The target is a response regulator from a Chloroflexota bacterium, possibly just one domain of the protein. The site is a stretch of helix beside a loop rich in proline, with hydrophobic side chains in the middle and acidic ones around the rim.

Here is the target: MTTLLYVEDHPPARLLMQAIIAELTDCELITAESGAAARALLTQHTPDLYIIDLDLPDTDGLALAAALTQTHAAPVILVSAYAEAIQTDQFTHSDYVYLAKPLDPDDVAAAVRRALARH

And here is our starting design, an 80-residue minibinder: MSSRELKLQALADEAAIAKEIYRAGPGSPEFRAALRRLIKILKIVAKYLGPEDKEEIRRRIEELEGLSDEEYREFLRYLQ

Structure prediction before any mutation:
Amino acid sequence: MTTLLYVEDHPPARLLMQAIIAELTDCELITAESGAAARALLTQHTPDLYIIDLDLPDTDGLALAAALTQTHAAPVILVSAYAEAIQTDQFTHSDYVYLAKPLDPDDVAAAVRRALARH
Amino acid sequence: MSSRELKLQALADEAAIAKEIYRAGPGSPEFRAALRRLIKILKIVAKYLGPEDKEEIRRRIEELEGLSDEEYREFLRYLQ
Repeated sequence: MTTLLYVEDHPPARLLMQAIIAELTDCELITAESGAAARALLTQHTPDLYIIDLDLPDTDGLALAAALTQTHAAPVILVSAYAEAIQTDQFTHSDYVYLAKPLDPDDVAAAVRRALARH
Repeated sequence: MSSRELKLQALADEAAIAKEIYRAGPGSPEFRAALRRLIKILKIVAKYLGPEDKEEIRRRIEELEGLSDEEYREFLRYLQ
């Protein structure tokens, strides 16, 4: 069973990702509403992949990605409402996969499969 | 209740994609890609809605699939 952790503060967006993952993948999705909640989940779960919204209420999504991967190494997919915001950091995080909102479900599924295949 | 939230998220995504579709203009690959993305989101979401909302979204999908690029762009002017 492959487990994905999606960190997203908007409940409707969490539900949409759950529907996308359930329809287009065989993965289990767990969700967290904040960076703090995501960190708490890592005490009880070892996700195989992180999907992190960059616009979180309590932390920078890039900082969260670094913290989560230091606790449990796994690939990262970043999600942003604005593609240009990531370009300033792309060089230092070139291994991260980026997806822009509104999400394309096929791009989400492909990004998940590609990230999991490299590990 | 969670079904209602999922429908609301799909409609919010539609509004955001509508801006991309309008900006891209009819006949472009970007217009068609954005429209296909919208239809895909609606089809996925419909599977997780209650019967009344599912039928509403199914009818909306049929409308979107039936419109020419120019017809849909004109429709979007009134949503902006």

The binder's first helix lies against target Pro12, Ala13, Leu15, Leu16 and Pro102. Its second meets Ala19, Glu23, Leu24, Pro102, and Asp104 through Asp106. We compare each mutant with the parent sequence, meaning the best design so far. All structures and binding effects are model predictions, and experiments might tell a different story.

## Mutant K40R

We begin on the second helix, where binder Lys40 rests against target Pro105 and forms a salt bridge with Asp106. With K40R, predicted binding is essentially unchanged. Arginine keeps both interactions, so either long, positive side chain seems to serve. The parent keeps lysine.

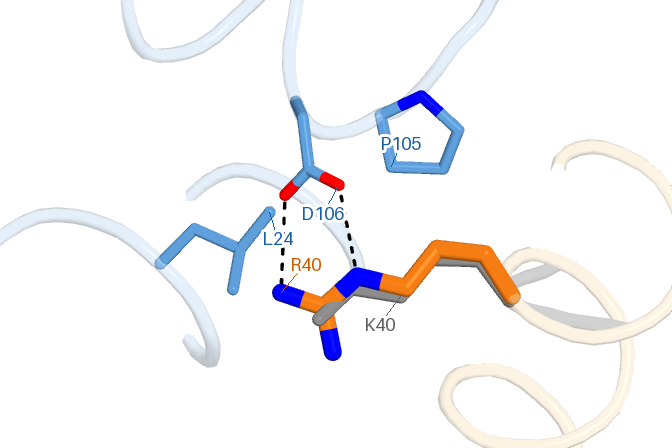
K40R beside target Leu24, Pro105 and Asp106, with the old side chain in gray, the new one in orange and target residues in blue. The close-ups each come from a single predicted structure, whose polar contacts are dashed; only those that persist from model to model count as bonds in the text.

## Mutant E5L

Binder Glu5, on the first helix, touches target Pro12. Make the mutation E5L, and computed binding goes up sharply. Leucine holds on to Pro12 and also reaches Leu15. Both are nonpolar, so they probably prefer a hydrocarbon neighbor to a carboxylate that needs water around it. This becomes the parent sequence.

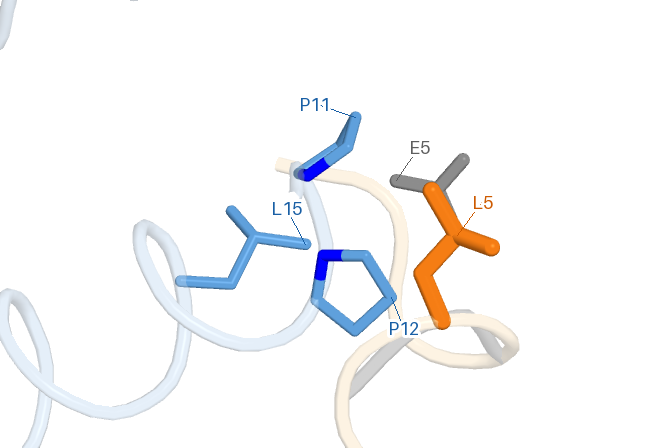
E5L with target Pro11, Pro12 and Leu15.

## Mutant I41Y

Next is I41Y, at a binder isoleucine that leans on target Pro105. The mutation is predicted to be very harmful. No reliable bound arrangement emerges, so we can only suspect that the aromatic ring is too large for the space. Isoleucine stays.

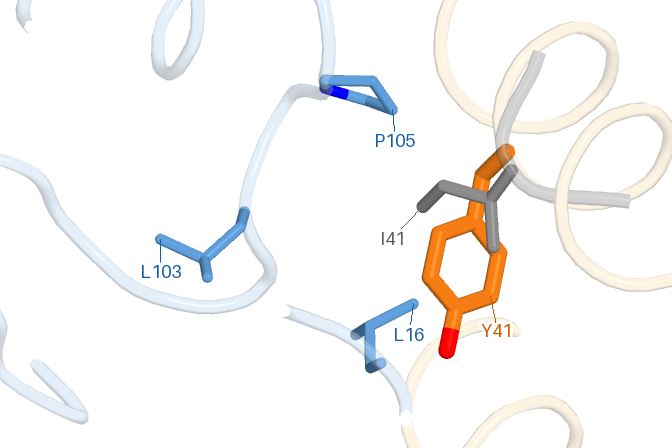
I41Y with target Leu16, Leu103 and Pro105.

## Mutant R37H

Binder Arg37 hydrogen-bonds to the backbone of target Pro102 and lies against Asp104. R37H reduces predicted binding. Yet histidine touches Pro102, Leu103 and Asp104 and bonds to the backbone of each, so more contacts need not mean a better design. Perhaps losing a positive charge near the acidic loop outweighs them. We keep arginine.

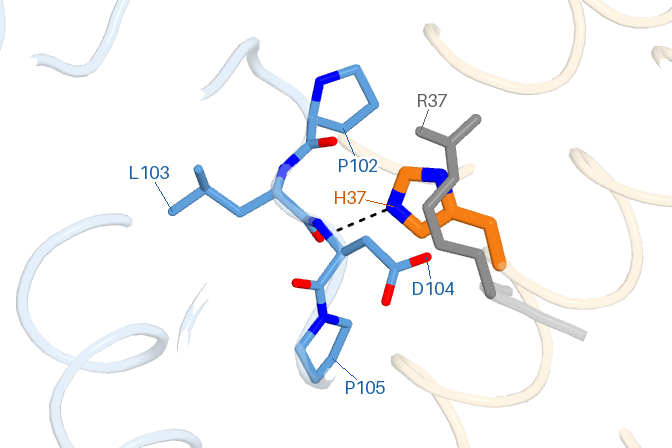
R37H with target Pro102, Leu103, Asp104 and Pro105.

## Mutant I44G

Binder Ile44 nestles among target Ala19, Glu23, Leu24 and Pro105, and I44G removes its side chain. Computed binding drops steeply, and the binder's placement becomes uncertain. Glycine likely leaves a hydrophobic hollow unfilled and may also loosen the helix. The parent stands.

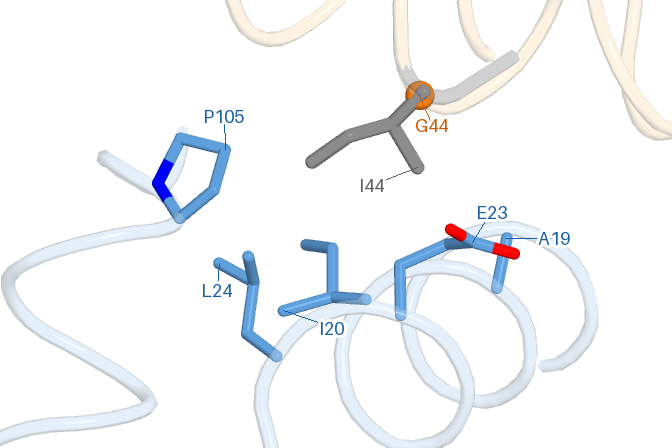
I44G, overlaid on the parent's pose, with target Ala19, Ile20, Glu23, Leu24 and Pro105.

## Mutant I44W

I44W puts the largest side chain into that same spot between target Ala19, Glu23, Leu24 and Pro105. Predicted binding is greatly reduced, again without a trustworthy complex. Tryptophan is hydrophobic, but the space presumably has a size limit. Ile44 remains.

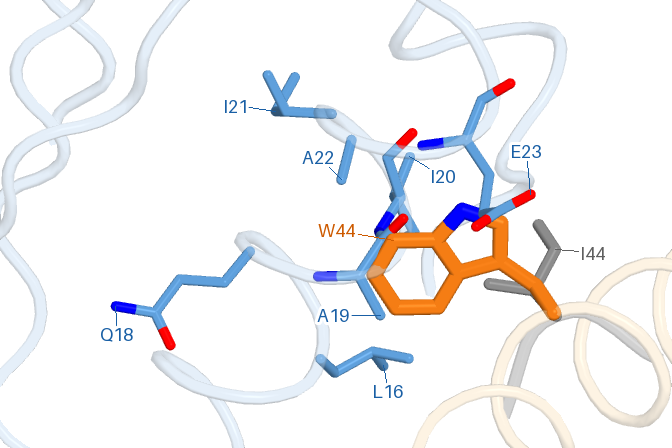
I44W, overlaid on the parent's pose, with target Leu16 and Gln18 through Glu23.

## Mutant Q9Y

Back on the first helix, binder Gln9 contacts target Pro12, Ala13 and Leu16, and hydrogen-bonds to the Ala13 backbone. Q9Y is predicted to be strongly harmful. Tyrosine retains only Pro12. Binder Leu6 also loses target Leu16, while binder Asp13 and Ala16 lose Pro102. The ring seems to unseat the helix where a slim amide fits, so we keep glutamine.

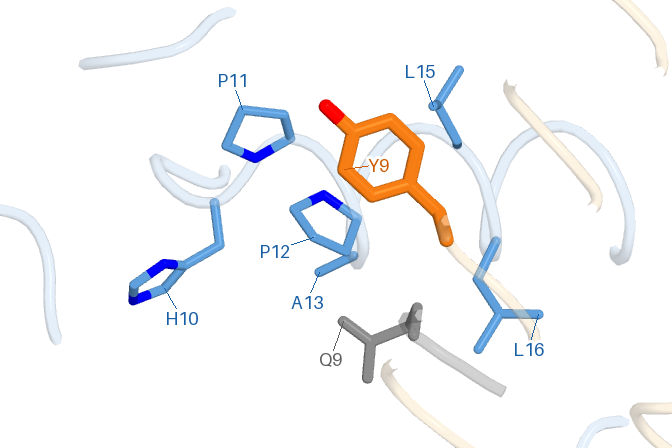
Q9Y with target His10 through Ala13, Leu15 and Leu16.

## Mutant Y48I

In the current parent, binder Tyr48 covers target Ala19 and Glu23 and hydrogen-bonds to the glutamate. With Y48I, computed binding goes down a long way. Isoleucine still meets Ala19, but Glu23 is lost, and so is binder Arg37's backbone bond. Tyrosine, which we retain, probably suits this rim by offering both a nonpolar face and a hydroxyl.

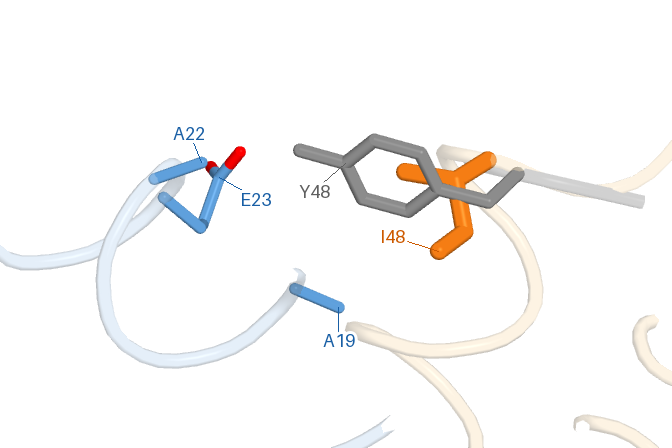
Y48I with target Ala19, Ala22 and Glu23.

## Mutant K40W

We return to binder Lys40, which now touches target Leu24 as well as Pro105 and pairs with Asp106. K40W cuts predicted binding severely and yields no dependable pose. Tryptophan cannot make the salt bridge that lysine and arginine share, and its bulk may add to the cost. Lysine stays.

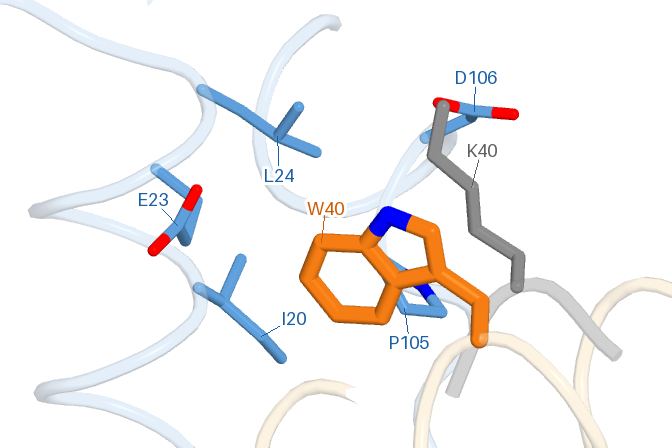
K40W with target Ile20, Glu23, Leu24, Pro105 and Asp106.

## Mutant R37K

Now R37K, at the binder arginine that bonds to target Pro102's backbone and touches Asp104. This is predicted to be harmless, though no real gain. Lysine preserves both contacts. Set beside histidine, it suggests that a long, positive donor is what matters. The parent is unchanged.

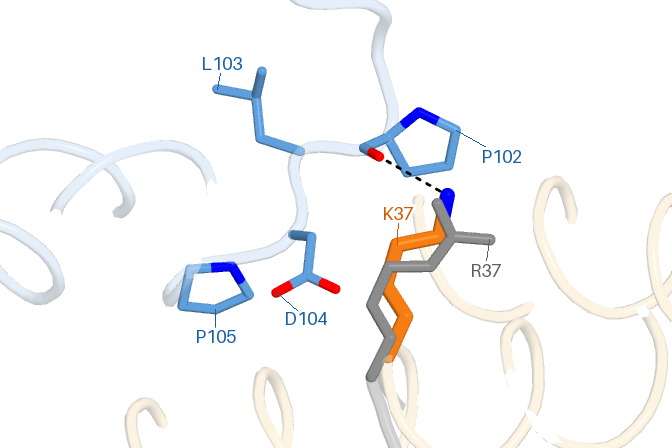
R37K with target Pro102, Leu103, Asp104 and Pro105.

## Mutant I17F

Binder Ile17, on the first helix, sits against target Pro102. Under I17F, computed binding goes down. Phenylalanine finds no lasting partner on the target, and binder Asp13 and Ala16 lose Pro102 too. The ring may be the wrong shape for this cluster, so isoleucine is retained.

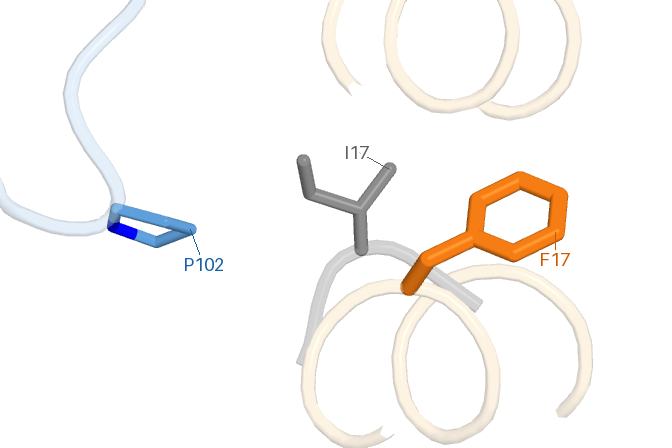
I17F with target Pro102.

## Mutant I44V

I44V trims one carbon from the binder residue lodged among target Ala19, Glu23, Leu24 and Pro105. Predicted binding is reduced, though less than with glycine or tryptophan. Valine picks up Ile20 but lets go of Leu24, as does binder Lys40. Isoleucine apparently fills the hollow best of these, and it stays.

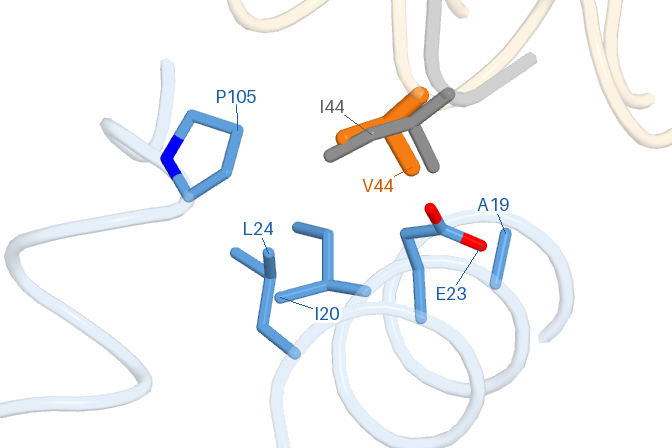
I44V with target Ala19, Ile20, Glu23, Leu24 and Pro105.

## Mutant I17M

With I17M, a flexible chain replaces the binder isoleucine beside target Pro102. The prediction is a large loss of binding. Methionine still touches the proline, but binder Ala16 no longer does, and Arg37's backbone bond disappears. Isoleucine's compact shape may help hold those neighbors in place. We do not carry this forward.

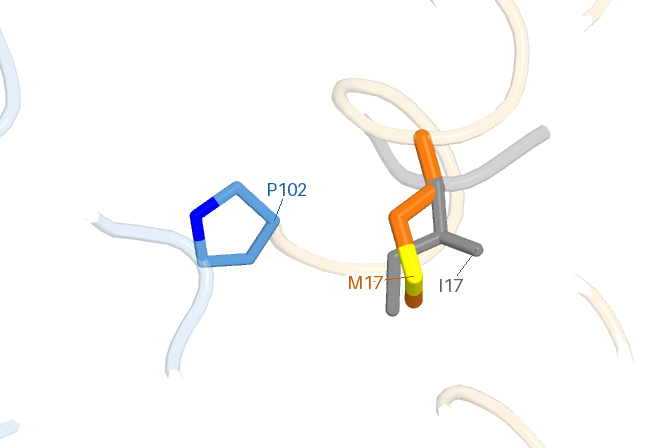
I17M with target Pro102.

## Mutant E20D

Binder Glu20, on the first helix, only grazes target Pro102. Shortening it with E20D is predicted to be harmful. Aspartate has no persistent target contact, and binder Lys40 and Ile44 lose target Leu24 and Glu23, respectively. The lost graze hardly explains the result; aspartate's poorer helix propensity may contribute. Glutamate remains.

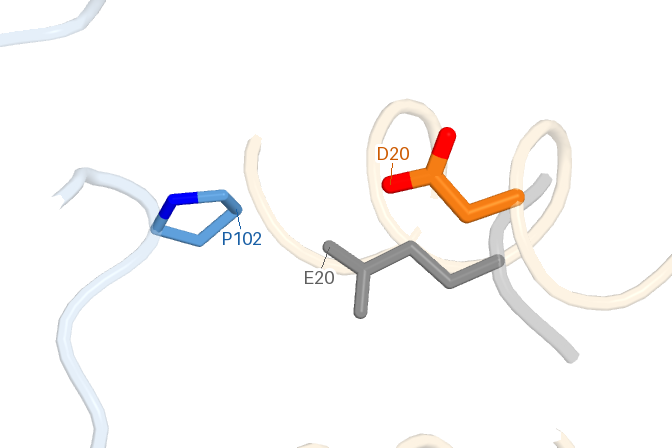
E20D with target Pro102.

## Mutant S2N

In the loop at the binder's N-terminus, Ser2 now just brushes target Leu15. With S2N, predicted binding is improved. Asparagine's touch on Leu15 is equally faint, so the contacts offer no explanation. This mutant becomes the parent sequence, carrying Leu5 with it.

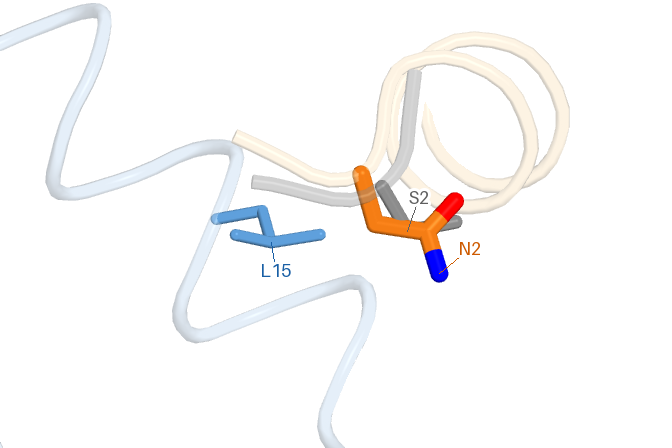
S2N with target Leu15.

## Mutant A15K

Binder Ala15 is on the first helix and has no regular target partner. A15K leaves computed binding about where it was. Lysine makes no sustained contact either, which probably explains the tolerance. We keep alanine.

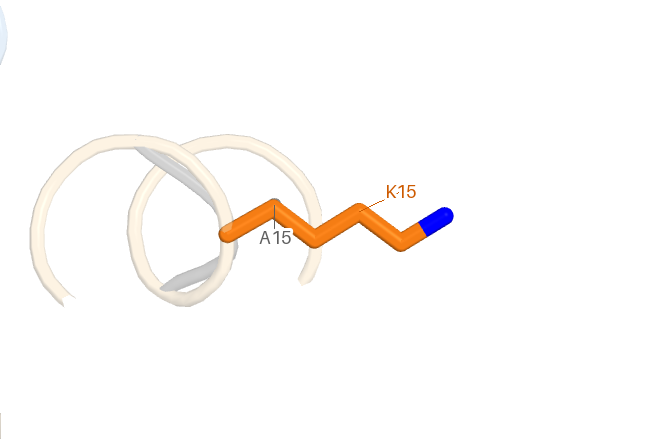
A15K, with no target residue near enough to be drawn.

## Mutant I17L

I17L swaps the binder isoleucine against target Pro102 for its isomer. Computed binding goes down. Leucine keeps the proline contact, and binder Arg37 even gains a salt bridge with target Asp104, so contacts do not account for the loss. Together with phenylalanine and methionine, this hints that branching close to the backbone matters. Ile17 stays.

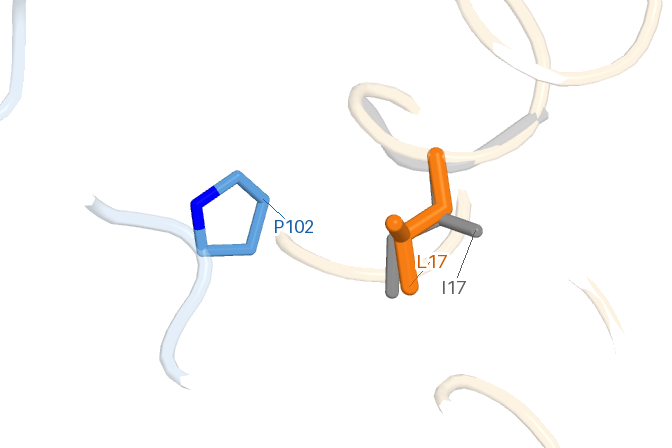
I17L with target Pro102.

## Mutant D13E

Binder Asp13, on the first helix, also touches target Pro102, and D13E lengthens it by one carbon. Predicted binding is much reduced. Glutamate trades Pro102 for target Leu16, and binder Gln9 and Arg37 both lose their backbone hydrogen bonds. The extra length likely disturbs a close fit, so aspartate is kept.

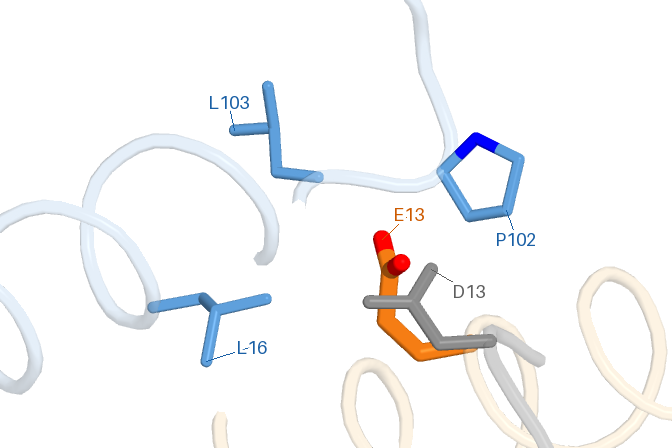
D13E with target Leu16, Pro102 and Leu103.

## The design and its target

The best design overall carries E5L and S2N. Its interface is modelled with confidence, and its predicted binding is greatly improved over the start.

Here is its sequence: MNSRLLKLQALADEAAIAKEIYRAGPGSPEFRAALRRLIKILKIVAKYLGPEDKEEIRRRIEELEGLSDEEYREFLRYLQ

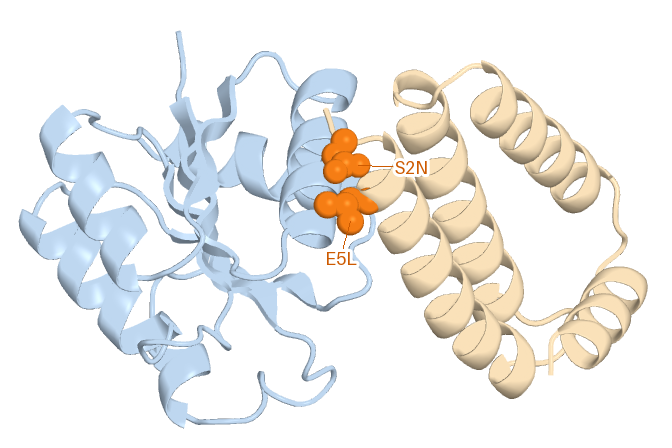
The final complex, with the target in pale blue, the binder in pale orange and the side chains that differ from the start as orange spheres.

So what does this target want? The predictions favor nonpolar side chains of well-matched size: binder Leu5 against target Pro12 and Leu15, Ile17 against Pro102, Ile41 against Pro105, and Ile44 in the hollow by Ala19 and Leu24. They favor Gln9 bonding to the target's Ala13 backbone, a short Asp13 beside Pro102, and Tyr48 bonding to Glu23. Facing the target's Asp104 and Asp106, binder positions 37 and 40 do equally well with lysine or arginine. At the margins, Asn2 and Glu20 are preferred for less clear reasons.

The predictions argue against large aromatics at binder positions 9, 17, 40, 41 and 44, against shrinking 44 or 48, and against giving up the positive charges at 37 and 40. They also warn that on this surface, even a swap between close chemical relatives can be costly.